# A nanobody against a PNKP phosphatase domain, mutation by mutation

A tryptophan, with another beside it and an acidic stretch of helix nearby, marked this site on a polynucleotide kinase (PNKP) phosphatase domain-containing protein from Candidatus Thorarchaeota archaeon SMTZ-45. Binding was never measured; every structure and outcome here came from a prediction.

Target sequence: MATYAVDIDGTLCVEDRDWWKYAEAKPIKRNIAKINRLYREGHTIVLYTSRYEDDREVTAKWMKKHGVNYHRIEFGKFRADFYIDSVAKRPEEL

Starting nanobody: EVQLVESGGGVVQPGGSLRLSCVASRIDFAGLDFAWYRQTPGNQRDWLATISIPGYTRYADSVKGRFTVSRDNAKNTVYLQMNSLRPEDTALYYCRDRKYQYWGQGTLVTVSS

Modelled complex:
Amino acid sequence: MATYAVDIDGTLCVEDRDWWKYAEAKPIKRNIAKINRLYREGHTIVLYTSRYEDDREVTAKWMKKHGVNYHRIEFGKFRADFYIDSVAKRPEEL
Amino acid sequence: EVQLVESGGGVVQPGGSLRLSCVASRIDFAGLDFAWYRQTPGNQRDWLATISIPGYTRYADSVKGRFTVSRDNAKNTVYLQMNSLRPEDTALYYCRDRKYQYWGQGTLVTVSS
Repeated sequence: MATYAVDIDGTLCVEDRDWWKYAEAKPIKRNIAKINRLYREGHTIVLYTSRYEDDREVTAKWMKKHGVNYHRIEFGKFRADFYIDSVAKRPEEL
Repeated sequence: EVQLVESGGGVVQPGGSLRLSCVASRIDFAGLDFAWYRQTPGNQRDWLATISIPGYTRYADSVKGRFTVSRDNAKNTVYLQMNSLRPEDTALYYCRDRKYQYWGQGTLVTVSS
């Protein structure tokens, strides 16, 4: 029983820097399936995104549309070229 | 420093209209996305509308069809046209750029009979 902080752009959907296209973002179905498995196994799934708070409504609607299971969405992740973290996992490792 | 100054608030009857203005200074206005928010006492600020650099817009479901966001790059100004106003639209209204994320003092809109 762990908590997973899960990125959105580039992880659950194909990344596009144009926020007005978020409603139509193409899902990465294999990664969504992995996150949904972790959810069913009893882990806490927190979506952790560099998107802005004003994208909350379109983001939540997209998650419902594509069947993503999660407990909450945290907006405003610090934007960086790389993240270095002792507990980081790439989606391929799941 | 970047400054965002909202104006155009006031007292209006239900069903009325108001146009809010947000003048931005000391920034490259044409290179920024802007959003409108509102706040009632004791609550978090609610997102209402966003306008992109090329002019794409998105609205919260609560105001879609009644509110219109627009921009005038020549005047460094973002507008919020509010039609069919209701008592529940009473709030302090703020604009915000997406890059610097500063808040102004806001402009008060009161909708009462």

That tryptophan was the target's Trp19. At the start it was surrounded by the nanobody's Asp33, Thr50, Ser52, Arg58 and Arg98, while CDR2 lay against the target's Trp20 and the arginines reached toward its Asp54 and Asp55. Every mutation below was in the nanobody, which is numbered sequentially along its chain.

## Histidine in place of Tyr56

The calculation favored histidine in place of Tyr56, in CDR2, and this design became the current lead. Tyrosine had simply rested against the target's Trp20. Histidine kept that contact and added a hydrogen bond, suggesting that a smaller ring with polar nitrogens suited the indole better.

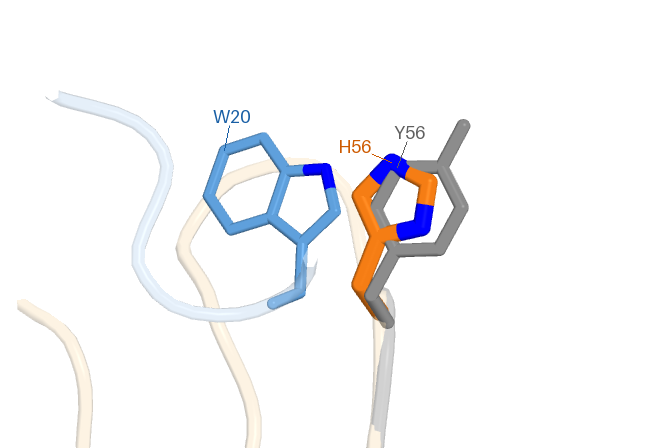
Histidine in place of Tyr56 beside the target's Trp20, with the old side chain gray, the new one orange and the target blue. The close-ups each come from a single predicted structure, whose polar contacts are dashed; a bond that most other predictions lack is treated as absent in the text.

## Glutamate in place of Ser52, phenylalanine in place of Tyr59

Glutamate at 52 with phenylalanine at 59 was strongly disfavored, and no reliable complex emerged. Ser52 had nestled against the target's Trp19 and Trp20, whereas Tyr59 only grazed its Glu57. A long, charged side chain may have fitted poorly against the indoles, though the mutations were not separated.

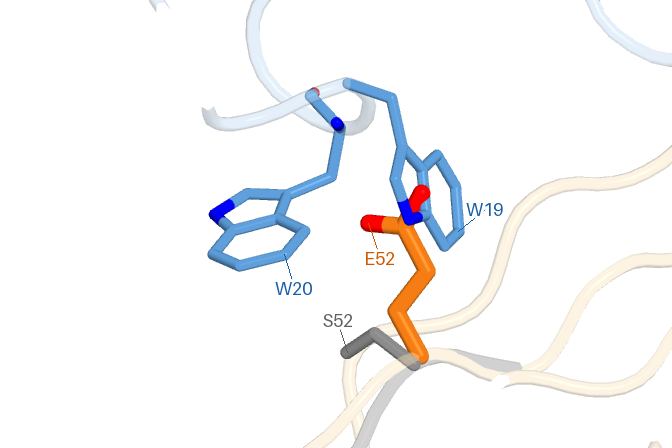
Glutamate in place of Ser52, overlaid on the earlier pose by the target's Trp19 and Trp20.

## Glycine in place of Asp33, phenylalanine in place of Pro54

The calculation disfavored glycine at 33 with phenylalanine at 54 and could not place the nanobody with confidence. Asp33, in CDR1, had hydrogen-bonded to the target's Trp19, and Pro54 had leaned on its Trp20. Losing that bond or exchanging a rigid proline for a bulky ring could each have been responsible.

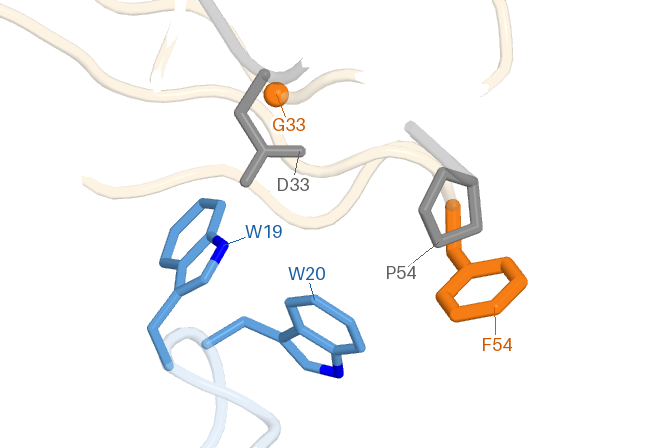
Glycine in place of Asp33 and phenylalanine in place of Pro54, with the target's Trp19 and Trp20.

## Serine in place of Asp33, leucine in place of His56

Serine at 33 and leucine at 56 were heavily disfavored together, leaving the binding mode uncertain. The original residues had hydrogen-bonded to the target's Trp19 and Trp20, respectively. Serine is shorter than aspartate and leucine has no polar side-chain atoms, so both tryptophans may have lost a partner.

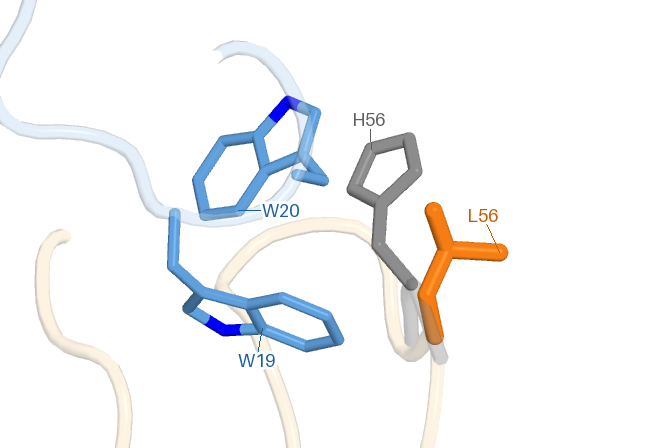
Leucine in place of His56, near the target's Trp19 and Trp20.

## Serine in place of Ile51, threonine in place of Arg58

This trial, serine at 51 with threonine at 58, was strongly disfavored and gave no dependable pose. Arg58 had lain against the target's Trp19 and Val58, bonding to the Trp19 backbone and forming a salt bridge with Asp55. Threonine probably lacked the reach. Ile51 hardly met the target, but it usually supports a nanobody's fold, offering another possible cause.

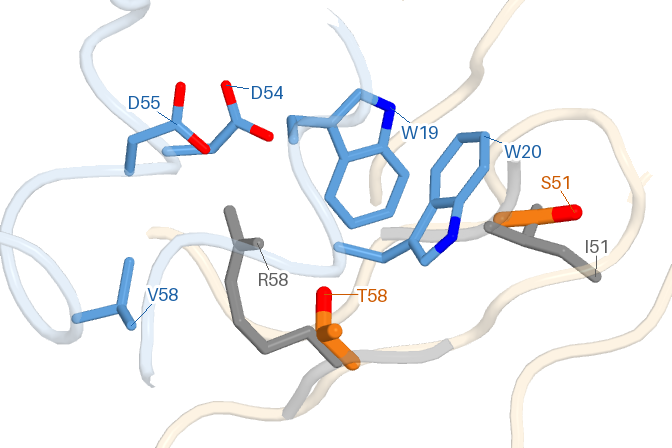
Serine in place of Ile51 and threonine in place of Arg58, overlaid on the earlier pose by the target's Trp19, Asp55 and Val58.

## Leucine in place of Arg58

Leucine alone at 58 was neither favored nor disfavored, and the current lead stayed. It preserved the packing on the target's Trp19 and Val58 but gave up the hydrogen bond and salt bridge; the nanobody's Asp61 also stopped packing against the target's Glu57. Much of arginine's value here therefore seemed to lie in its nonpolar stem.

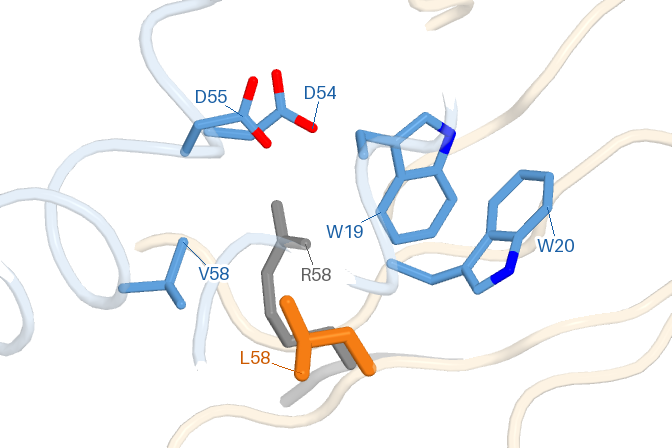
Leucine in place of Arg58, among the target's Trp19, Asp55 and Val58.

## Tryptophan in place of Thr50, methionine in place of Arg98

Tryptophan at 50 with methionine at 98 was sharply disfavored, with no convincing docked arrangement. Thr50 had touched the target's Trp19 and hydrogen-bonded to its Asp54. Arg98, in CDR3, had packed against the target's Trp19 and Tyr52 while pairing with Asp54 and Asp55. The mutations plausibly combined crowding with a loss of polar partners for the aspartates.

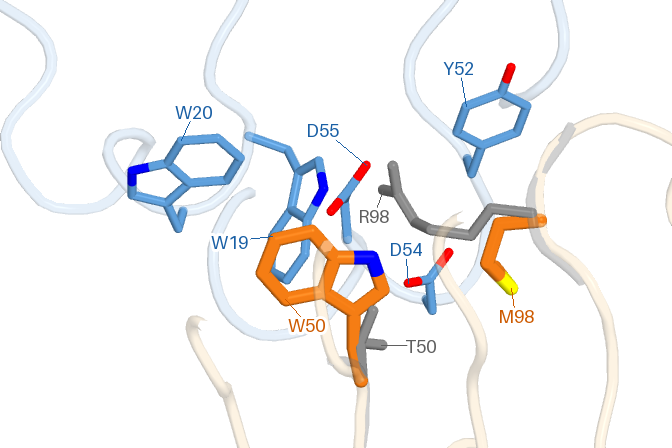
Tryptophan in place of Thr50 and methionine in place of Arg98, overlaid on the earlier pose by the target's Trp19, Tyr52, Asp54 and Asp55.

## Valine in place of Thr50

The calculation disfavored valine at 50, and the pose became uncertain. Valine has nearly threonine's shape, with a methyl where the hydroxyl was. This clean comparison pointed to the hydrogen bond with the target's Asp54 as important.

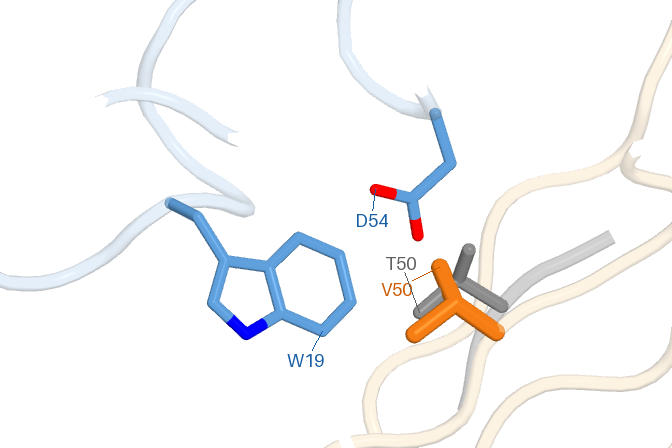
Valine in place of Thr50, beside the target's Trp19 and Asp54.

## Alanine in place of Ser52

Alanine at 52 left the calculation essentially unmoved and was not carried forward. It sat against the target's Trp19 and Trp20 just as serine had. This hydroxyl appeared dispensable, with small size perhaps the real requirement.

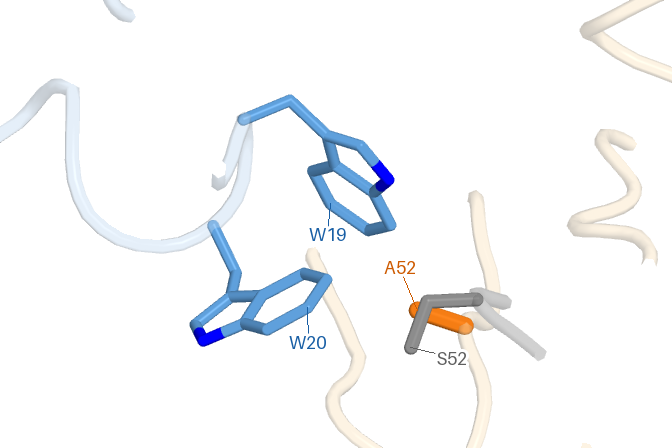
Alanine in place of Ser52, against the target's Trp19 and Trp20.

## Isoleucine in place of Thr50, threonine in place of Ser52

Isoleucine at 50 with threonine at 52 was strongly disfavored, and the model settled on no trustworthy pose. Like valine, isoleucine could not hydrogen-bond to the target's Asp54. Both mutations also added bulk where the nanobody had already touched the target's Trp19, which may have compounded the loss.

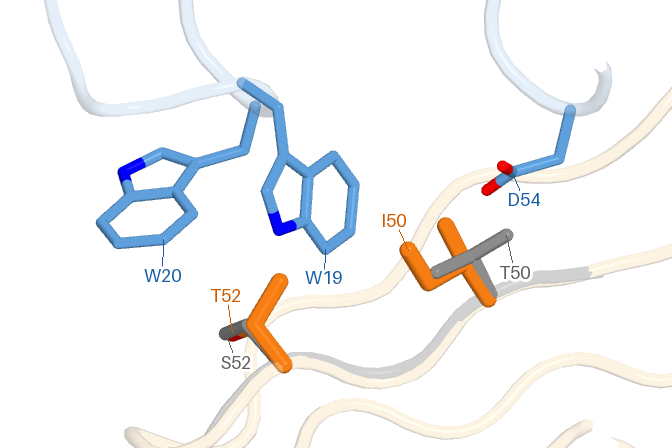
Isoleucine in place of Thr50 and threonine in place of Ser52, overlaid on the earlier pose by the target's Trp19, Trp20 and Asp54.

## Proline in place of Thr50, leucine in place of Tyr59

The calculation heavily disfavored proline at 50 with leucine at 59, offering no credible complex. Proline removed the hydroxyl that had met the target's Asp54 and may have distorted the strand. Tyr59 had been marginal to the interface, but a contribution from its replacement could not be excluded.

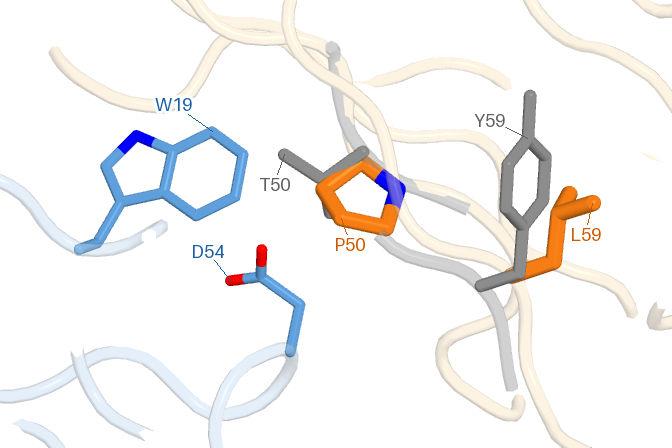
Proline in place of Thr50 and leucine in place of Tyr59, overlaid on the earlier pose by the target's Trp19 and Asp54.

## Isoleucine in place of Ala35, glycine in place of Arg98

Isoleucine at 35 with glycine at 98 was strongly disfavored, and placement was again unreliable. Glycine removed the whole side chain that had linked the target's aromatic and acidic residues. Ala35 had only brushed the target's Asp54, and a larger residue might have crowded it.

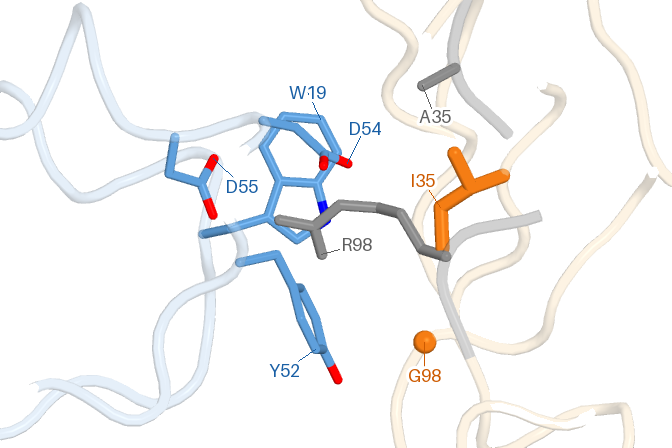
Isoleucine in place of Ala35 and glycine in place of Arg98, with the target's Trp19, Tyr52, Asp54 and Asp55.

## Valine in place of Ile53, glutamate in place of Pro54

Valine at 53 with glutamate at 54 was favored, and both entered the current lead. Neither residue at 53 made steady contact, and glutamate only skimmed the target's Trp20, where proline had packed. Elsewhere, the nanobody's Arg58 gained a salt bridge to the target's Asp54 and packing against Asp55. CDR2 may have settled differently, though neither mutation could be credited alone.

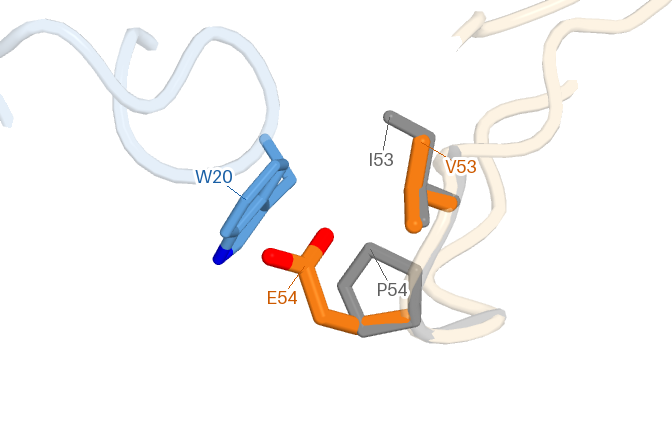
Valine in place of Ile53 and glutamate in place of Pro54, near the target's Trp20.

## Methionine in place of Glu54

The calculation strongly disfavored methionine at 54. It restored packing on the target's Trp20, while the nanobody's Arg98 stopped packing against the target's Asp54. These shifts hardly explained so large a penalty, but extra hydrophobic contact here was evidently no guarantee of improvement.

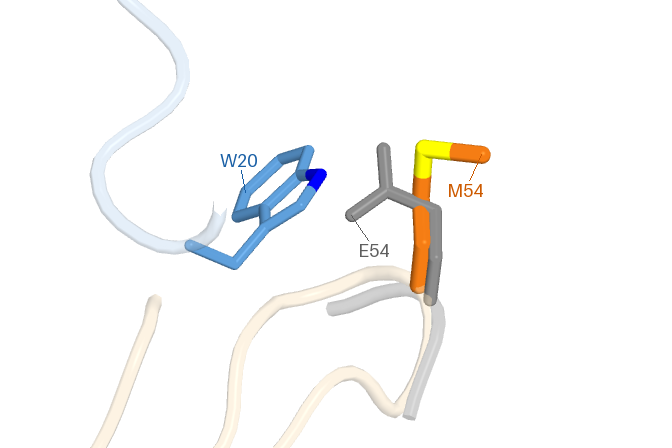
Methionine in place of Glu54, beside the target's Trp20.

## Proline in place of Arg58, phenylalanine in place of Arg98

Proline at 58 with phenylalanine at 98 was heavily disfavored and yielded no well-defined complex. Each arginine had by now been pairing with the target's Asp54 and Asp55. Removing both presumably left that acidic patch uncompensated, and proline may also have disturbed the backbone.

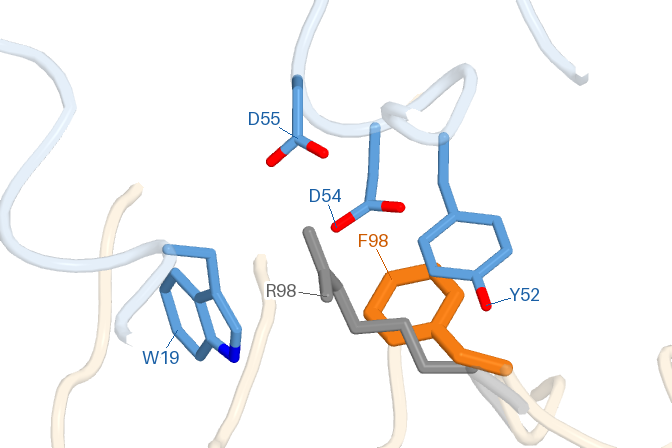
Phenylalanine in place of Arg98, overlaid on the earlier pose by the target's Trp19, Tyr52, Asp54 and Asp55.

## Tryptophan in place of His56, valine in place of Arg58

Tryptophan at 56 with valine at 58 was strongly disfavored. The larger ring still lay against the target's Trp20. Valine touched the target's Trp19 and Trp20 but lost arginine's polar interactions and, unlike leucine earlier, missed the target's Val58. Short reach may have mattered, as may the added bulk at 56.

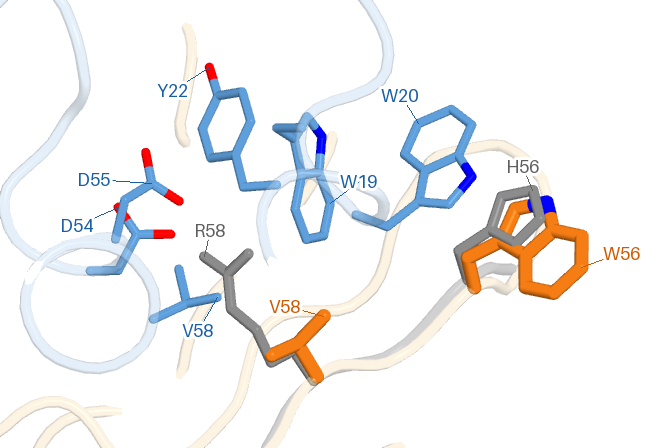
Tryptophan in place of His56 and valine in place of Arg58, among the target's Trp19, Trp20, Asp55 and Val58.

## Glutamate in place of Asp33, tyrosine in place of His56

The calculation sharply disfavored glutamate at 33 with tyrosine at 56. Glutamate kept the hydrogen bond to the target's Trp19 and packed against it, and tyrosine still met Trp20. However, the nanobody's Arg58 lost its salt bridge to the target's Asp54, and its Gln101 left the target's Tyr52. The larger side chains may have nudged the whole interface.

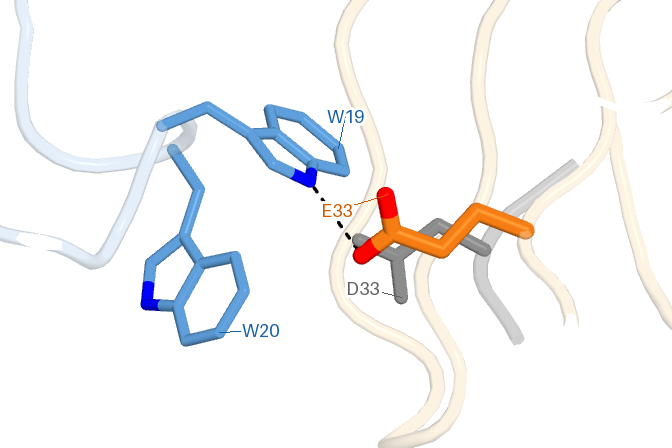
Glutamate in place of Asp33, with the target's Trp19 and Trp20.

## Isoleucine in place of Arg98

Isoleucine at 98 was strongly disfavored, with no secure pose remaining. This trial isolated the arginine that had spanned the target's Trp19, Tyr52, Asp54 and Asp55. As methionine, glycine and phenylalanine had hinted, the position appeared to need a long, positively charged side chain.

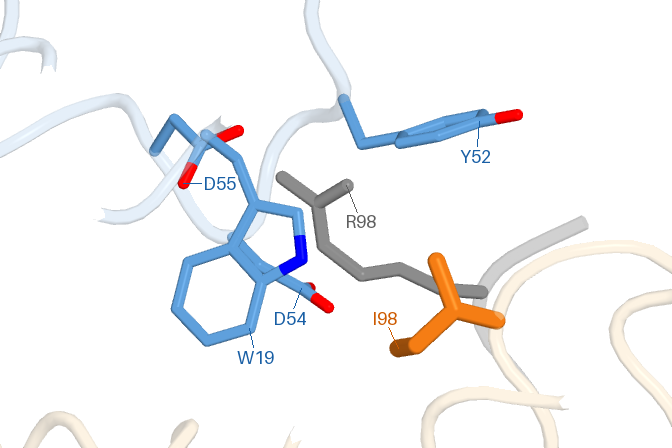
Isoleucine in place of Arg98, near the target's Trp19, Tyr52, Asp54 and Asp55.

## Alanine in place of Gly31, asparagine in place of Leu32

Alanine at 31 with asparagine at 32 was favored, and both were kept. Neither CDR1 position touched the target steadily before or after, and the nanobody's Arg98 even lost its packing on the target's Asp54. The contacts did not explain the gain; an effect on the loop carrying Asp33 was one possibility.

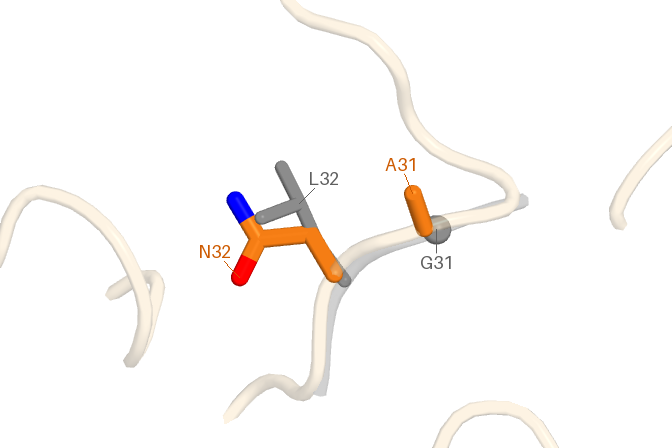
Alanine in place of Gly31 and asparagine in place of Leu32, with no target residue close enough to show.

## What this target wants from a binder

The best design carried Ala31, Asn32, Val53, Glu54 and His56. The calculation favored it greatly over the start, although confidence in its interface was only moderate.

Final nanobody: EVQLVESGGGVVQPGGSLRLSCVASRIDFAANDFAWYRQTPGNQRDWLATISVEGHTRYADSVKGRFTVSRDNAKNTVYLQMNSLRPEDTALYYCRDRKYQYWGQGTLVTVSS

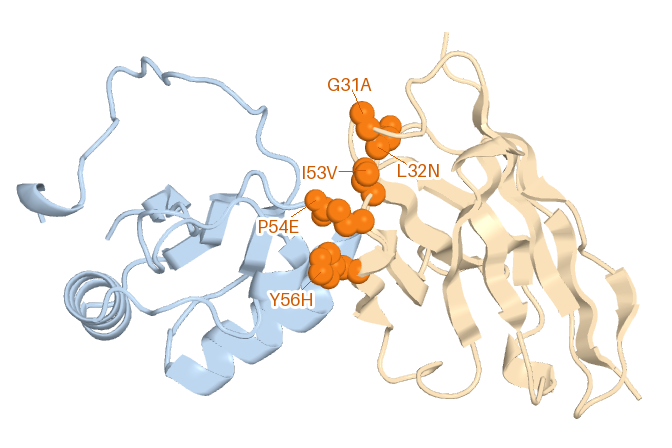
The final complex, with the target pale blue, the nanobody pale orange and side chains that differ from the start as orange spheres.

The predictions favored a close fit around the target's tryptophans: aspartate at nanobody position 33 bonding to Trp19, histidine at 56 bonding to Trp20, and a small serine or alanine at 52 touching both. For the target's aspartates, they favored threonine's hydroxyl at 50 and arginine at 98. Position 58 seemed to need reach across the target's Trp19 and Val58, supplied by arginine or, in an earlier lead, leucine.

Around this core, the nanobody's Tyr37 and Trp47 met the target's Asp54, its Asp61 paired with the target's Lys61, and its Gln101 rested on the target's Tyr52; none of these was mutated.

The predictions argued against nonpolar replacements at 50 or 98 and against methionine at 54. Less directly, since the evidence came from paired mutations, they discouraged extra bulk at 52 and short side chains at 58. Loop positions with little or no target contact proved worth varying too.